# Side-chain replacements in a nanobody against a ribbon-helix-helix protein

This site asks a binder to cover a largely helical surface where arginines and an aspartate lie beside a nonpolar patch rich in alanine. Charged groups need polar partners when they lose water, whereas small nonpolar ones call for a close fit. The target is a ribbon-helix-helix domain-containing protein from Alphaproteobacteria, and the binder is a 116-residue nanobody. All structures and outcomes are computed, not measured, and real binding may differ.

Target sequence: MPPAIRKCSVSIAGHATSISLEADFWLALKAIAARRGVSLNALIAGIDSRREGNLSSALRVFVLNDLQALLTAAGFSTDPSPSDLSPDPDPPASSPPG

Starting nanobody: EVKLVESGGGLVQPGGSLRLSCAASGSVSNLYYMGWYRQTPGKQRDLVADINYNGYPFYGDSVKGRFTISRDNTKNTVYLQMNSLKPEDTAVYYCYGLSVYGEEYWGQGTQVTVSS

In silico complex, binder last:
Amino acid sequence: MPPAIRKCSVSIAGHATSISLEADFWLALKAIAARRGVSLNALIAGIDSRREGNLSSALRVFVLNDLQALLTAAGFSTDPSPSDLSPDPDPPASSPPG
Amino acid sequence: EVKLVESGGGLVQPGGSLRLSCAASGSVSNLYYMGWYRQTPGKQRDLVADINYNGYPFYGDSVKGRFTISRDNTKNTVYLQMNSLKPEDTAVYYCYGLSVYGEEYWGQGTQVTVSS
Repeated sequence: MPPAIRKCSVSIAGHATSISLEADFWLALKAIAARRGVSLNALIAGIDSRREGNLSSALRVFVLNDLQALLTAAGFSTDPSPSDLSPDPDPPASSPPG
Repeated sequence: EVKLVESGGGLVQPGGSLRLSCAASGSVSNLYYMGWYRQTPGKQRDLVADINYNGYPFYGDSVKGRFTISRDNTKNTVYLQMNSLKPEDTAVYYCYGLSVYGEEYWGQGTQVTVSS
């Protein structure tokens, strides 16, 4: 799948809204909508009506949360701990510029 | 196998409230979605609400603001709190479960009737 961002126009509450998402997120949203028996527009409108902040960000977080729930239900740990969410230390600098 | 058993339906006046419950038994750790659909005679089943294993909910447009879905993974149970009920909410409500393997499970349905 191409990693390119795709801009699509969707109708939300009678307004055309332009949304930019990477292709993989569009595919994930389509699959999620199909599993629920709702149109992609209806899924997006439902997420938009409850979002705080940017719609594209809310859609990505929705997809992420869906995948996290799948992994947790399948028995994989996805619970972040403070150490799991801490930025990784920079890899050791292999350059001896020291 | 997963079995889904609904309870809590019934007759209620407009403006009233009901709470539906659905208990899952069997391999319930495999249900990454649980939720509710409803159906009136002659129409397709419509999504009311669902909630994923991590507690993130999604609501259909016709029920948002009035219904609240929640899930207790220790009891393998999903709940639907229905407030401000309208005659249009009259339907058979089906509990739904989706496994991590894509298997769909349906309850037998519980009647909700909103009438004066």

Numbering is sequential along each chain and follows no antibody scheme. Each trial is compared with the parent sequence, the best design up to that point.

## Y33E+D50G+Y53T

Binder Y33 (CDR1) hydrogen-bonds to target R36 and D66. In CDR2, D50 forms a salt bridge with target R36, and Y53 covers target A69, T72 and A73. The predicted affinity for Y33E+D50G+Y53T is severely compromised. No reliable pose emerges, and the loss cannot be assigned to any one replacement.

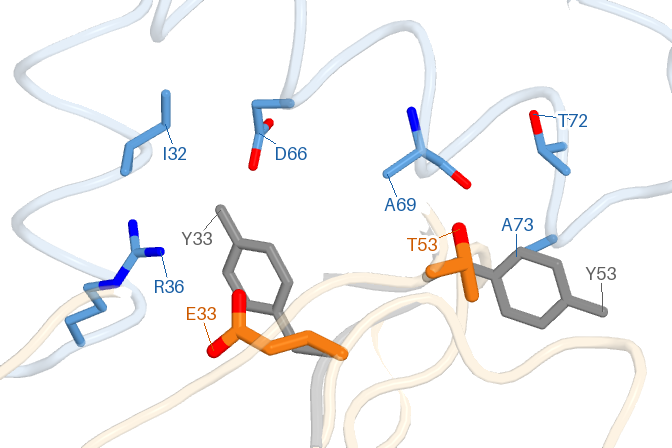
Y33E and Y53T overlaid on the parent pose near target R36, D66 and A69, with old side chains gray, new ones orange and target residues blue. Only one of the repeated predictions is pictured each time, with dashes for its possible hydrogen bonds; the text goes by what most predictions agree on, which may be fewer bonds.

## Y53D

Y53D alone replaces the ring lying on target A69, T72 and A73. Modelled target binding is greatly diminished. The variant cannot be placed with confidence, but a short carboxylate probably suits this mostly nonpolar patch poorly.

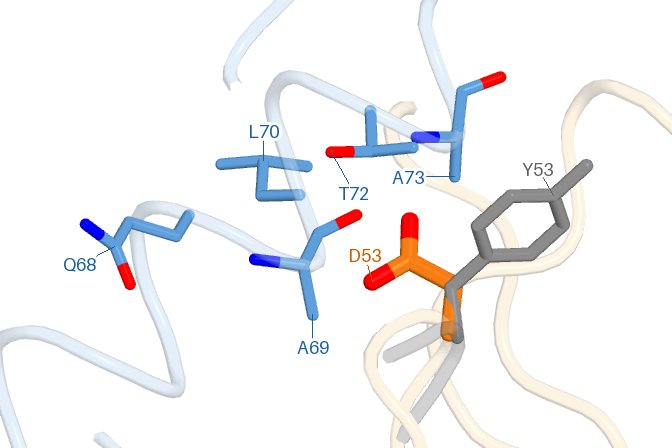
Y53D overlaid on the parent pose near target A69, T72 and A73.

## V100M

V100M lengthens a CDR3 side chain that rests against target L70, A73 and A74. In predicted binding, the variant is badly impaired. Its pose is uncertain, and methionine may be too long for a space that accommodates compact valine.

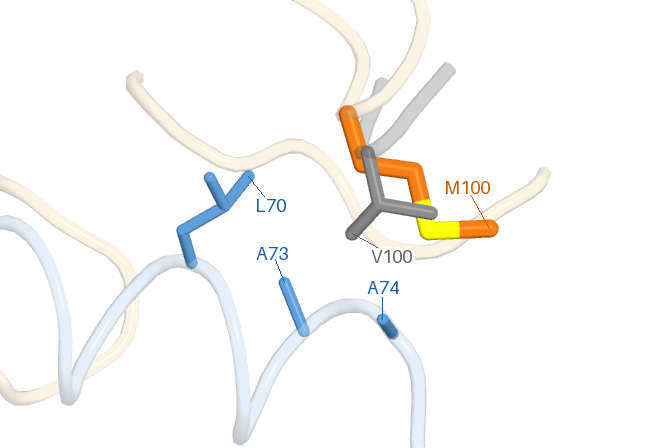
V100M beside target L70, A73 and A74.

## D50E

D50E adds a methylene to the binder acid paired with target R36. Following this replacement, the nanobody is expected to bind less tightly. No dependable contacts are obtained, though the extra length may misplace the carboxylate in this sequence context.

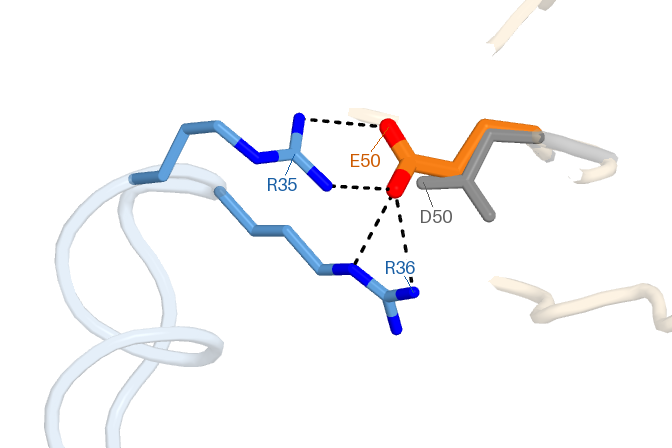
D50E near target R35 and R36.

## V28I+G102Y+E103D

Binder V28 (CDR1), G102 and E103 (both CDR3) make no persistent target contact. In the prediction, V28I+G102Y+E103D seems to bind more strongly, and it becomes the parent sequence. Y102 now lies against target R35, while I28 and D103 still lack steady partners. Binder Y56 gains contact with target R50, whereas binder D50 loses packing against target R36, and binder F58 against target I47 and F62. An aromatic ring beside arginine plausibly supplies the gain, although this trial does not isolate it.

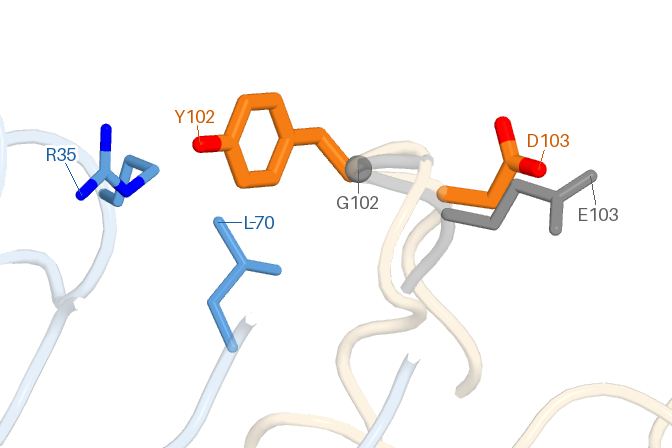
G102Y and E103D with target R35 and L70.

## Y32R

Y32R replaces a CDR1 tyrosine that hydrogen-bonds to target R35 and D66 and lies across target D66, A69 and L70. Computed affinity is heavily compromised, leaving no trustworthy pose. Arginine probably fails to reproduce the ring's fit and may repel target R35.

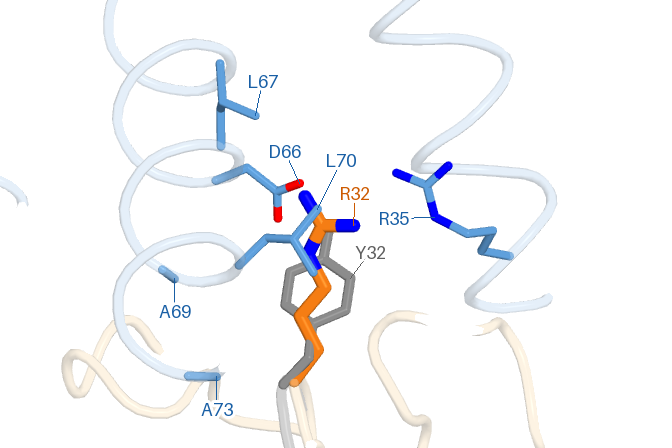
Y32R overlaid on the parent pose near target R35, D66 and L70.

## Y53R

Y53R puts a positive charge where the binder covers target A69, T72 and A73. Predicted target binding is sharply diminished, and the pose is unresolved. Since aspartate also fares badly, this patch probably favors an uncharged ring over either charge.

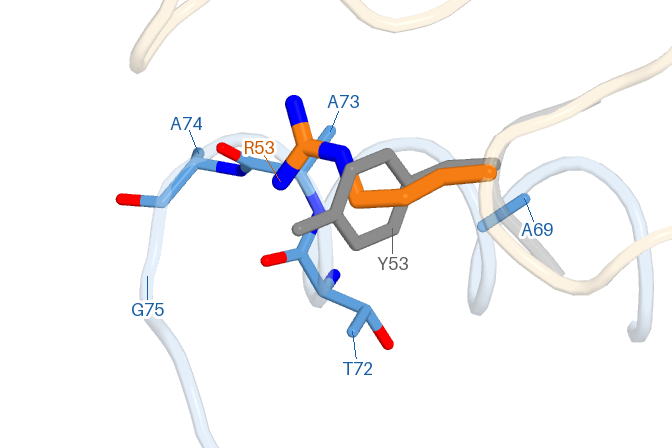
Y53R overlaid on the parent pose near target A69, T72 and A73.

## L31I

L31I moves the branch point of a CDR1 residue that only grazes target A73. In modelled binding, the variant is severely impaired. It has no settled pose, and so slight an original contact does not explain the loss.

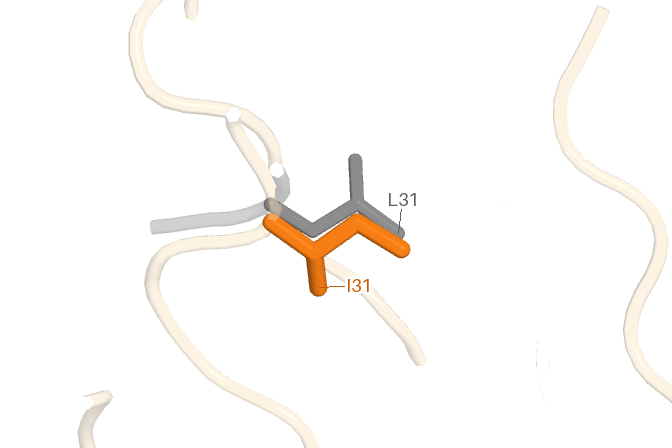
L31I, with no target residue near enough to be drawn.

## Y102G

Y102G removes the binder ring beside target R35 while keeping I28 and D103. After this reversal, the nanobody is predicted to bind less tightly. Glycine makes no lasting target contact, although binder D50 regains packing against target R36. This isolates a benefit of Y102, probably from its contact with the arginine.

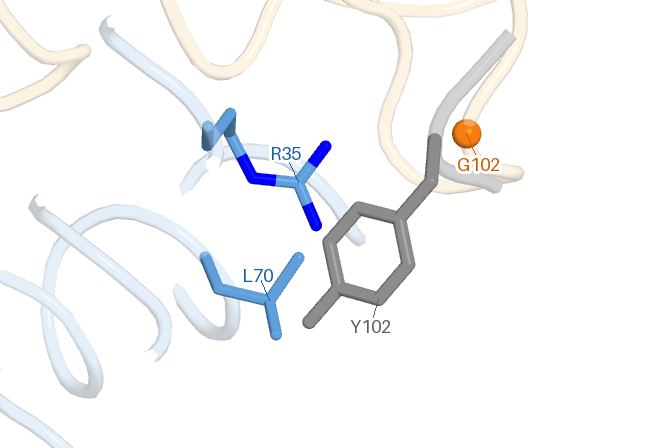
Y102G near target R35 and L70.

## Y33I+Y53L+Y102D

These replacements remove the binder tyrosines that meet target R36 and D66, the patch around target A69, and target R35, respectively. The variant appears in the model to bind less strongly than the parent sequence. Its contacts are uncertain. Lost hydrogen bonds and lost aromatic surface may both contribute, but their effects cannot be separated.

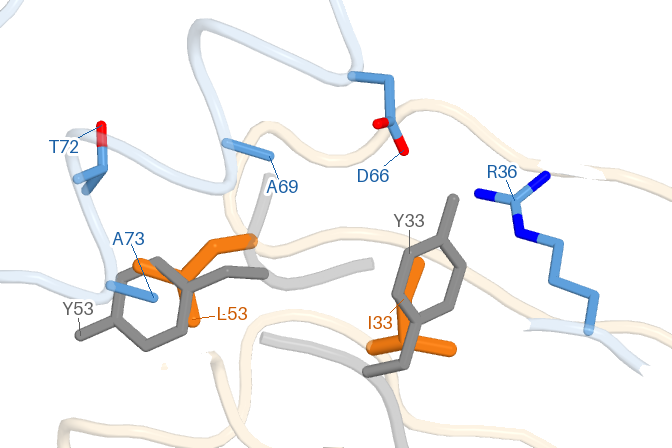
Y53L and Y33I with target R36, D66, A69 and A73.

## N54L

N54L makes a CDR2 residue touching target A69 nonpolar. Predicted affinity is essentially unaltered, and the parent sequence keeps N54. Leucine reaches target Q68, A69 and T72, while binder Y33 loses packing against target D66. These changes may offset each other, so broader contact need not mean a better design.

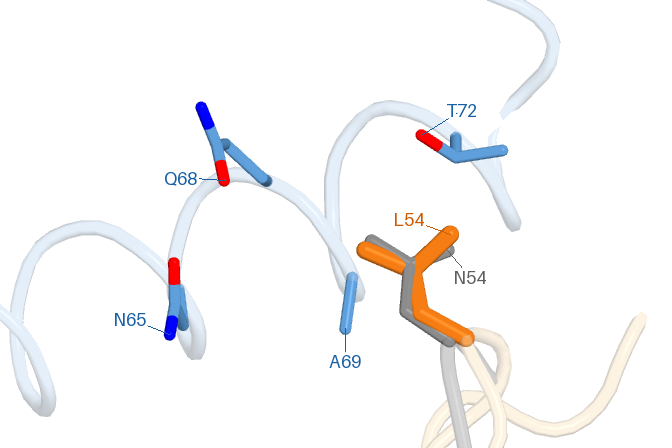
N54L beside target Q68, A69 and T72.

## N30Y+V100A+Y102H

Binder N30 (CDR1) hydrogen-bonds to the backbone of target A73, binder V100 meets target L70, A73 and A74, and binder Y102 touches target R35. For N30Y+V100A+Y102H, computed target binding is greatly diminished. No reliable pose shows which replacement matters most, though the smaller CDR3 side chains may leave gaps.

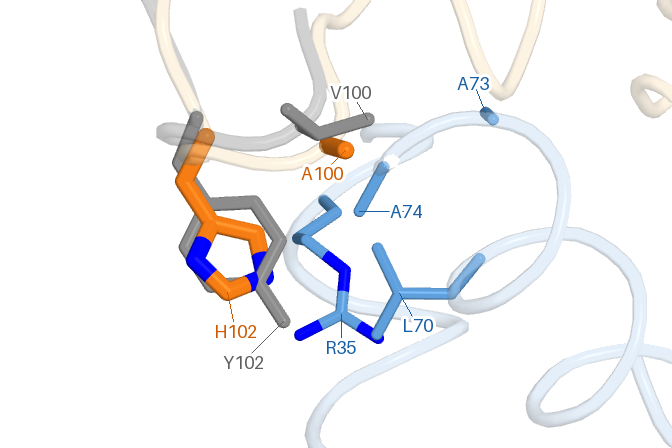
V100A and Y102H with target R35, L70, A73 and A74.

## N30I

N30I removes the binder amide that touches target A73 and bonds to its backbone. In predicted binding, the variant is impaired, and its placement is unclear. Isoleucine's side chain cannot form hydrogen bonds, which may account for the decline.

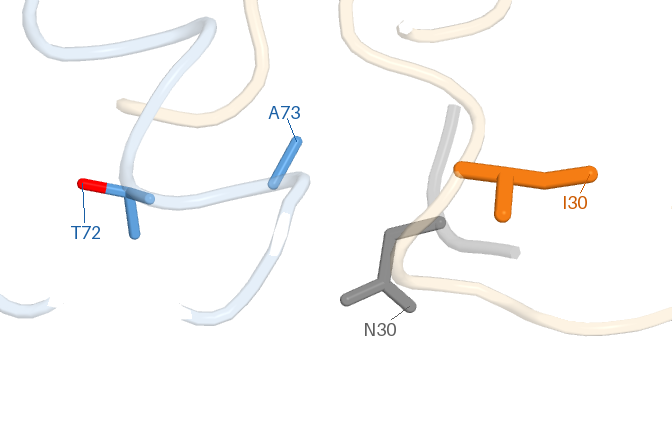
N30I near target T72 and A73.

## L31V

L31V shortens the binder leucine that brushes target A73. With this replacement, the nanobody is expected to bind far less tightly. The pose is again undefined. Valine and isoleucine both branch next to the backbone, suggesting that such branching disturbs the shape of CDR1.

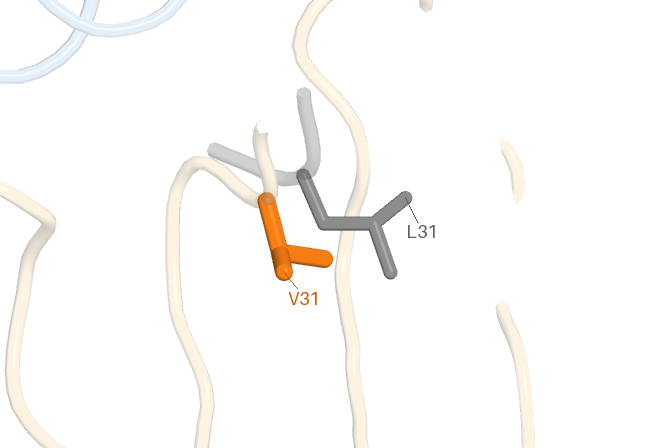
L31V, with no target residue within drawing range.

## N52D

N52D turns a CDR2 amide resting on target A69 into an acid. The modelled variant seems to bind more strongly and becomes the parent sequence. D52 still touches target A69. Binder Y32 and D50 gain packing against target R35 and R36, respectively, while binder Y56 and P57 lose it against target R50, and binder F58 against target R36. The added charge may complement the arginines, although no new salt bridge appears.

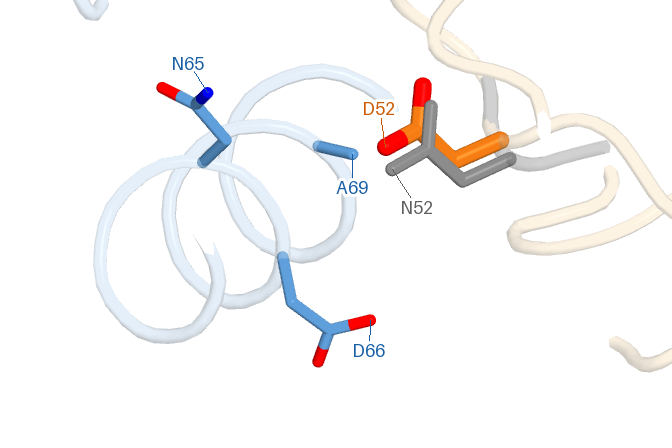
N52D beside target N65, D66 and A69.

## D50E in the presence of D52

D50E again lengthens the binder acid that touches target R36 and forms a salt bridge with it. Predicted affinity is improved, and the replacement is carried forward. E50 keeps both interactions, and binder D52 now also contacts and ion-pairs with target R36. Binder Y33 gains contact with target R35 as binder Y32 loses packing there. The hydrogen bonds from binder N30 to target A73 and from binder Y33 to target R36 disappear.

The same replacement is unfavorable in the starting design. Glutamate may help by letting D52 share the arginine, although the two parent sequences also differ at positions 28, 102 and 103.

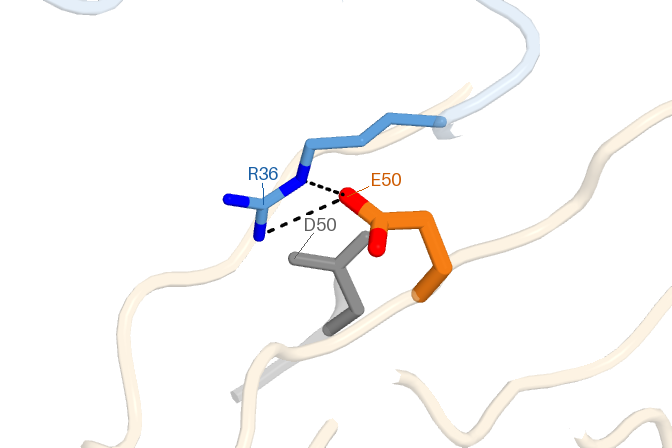
D50E beside target R36.

## Y102W

Y102W enlarges the binder ring lying against target R35. In the prediction, the variant seems to bind far less strongly than the parent sequence. W102 touches target R35 and L70, and the hydrogen bonds lost in the preceding trial return. However, target R36 loses packing with binder D52 and a backbone hydrogen bond with binder Y56. The larger ring may shift the interface, but these contacts hardly explain so large a loss.

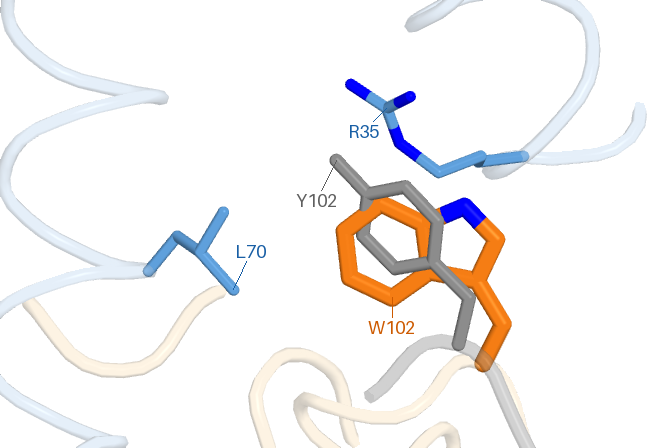
Y102W with target R35 and L70.

## V28I+D50E+N52D+G102Y+E103D

The best design carries these replacements. It is predicted to bind far better than the starting nanobody, with moderate confidence in the modelled interface.

Final nanobody: EVKLVESGGGLVQPGGSLRLSCAASGSISNLYYMGWYRQTPGKQRDLVAEIDYNGYPFYGDSVKGRFTISRDNTKNTVYLQMNSLKPEDTAVYYCYGLSVYYDEYWGQGTQVTVSS

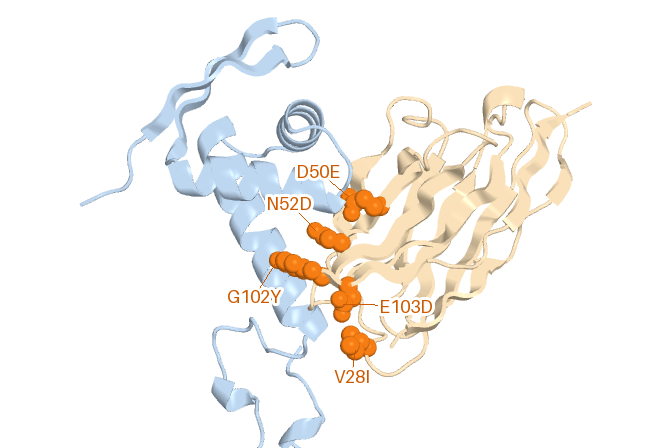
The final complex, with the target pale blue, the binder pale orange and side chains that differ from the start as orange spheres.

## What this target wants from a binder

At the charged part of the site, the predictions favor binder E50 together with D52 around target R36, and tyrosine at binder position 102, rather than glycine or tryptophan, against target R35. On the nonpolar patch they favor the uncharged ring of binder Y53 and the compact side chain of V100. Binder Y32 links the two regions with hydrogen bonds and aromatic surface. Binder Y33, Y56 and F58 also line the interface, although none is tested alone.

Within the binder, the predictions argue against charge at position 53, arginine at 32, methionine at 100, isoleucine in place of polar N30, and β-branching at 31, even though L31 scarcely meets the target. Leucine at 54 is tolerated without benefit, and the preferred length of the acid at 50 depends on the surrounding sequence.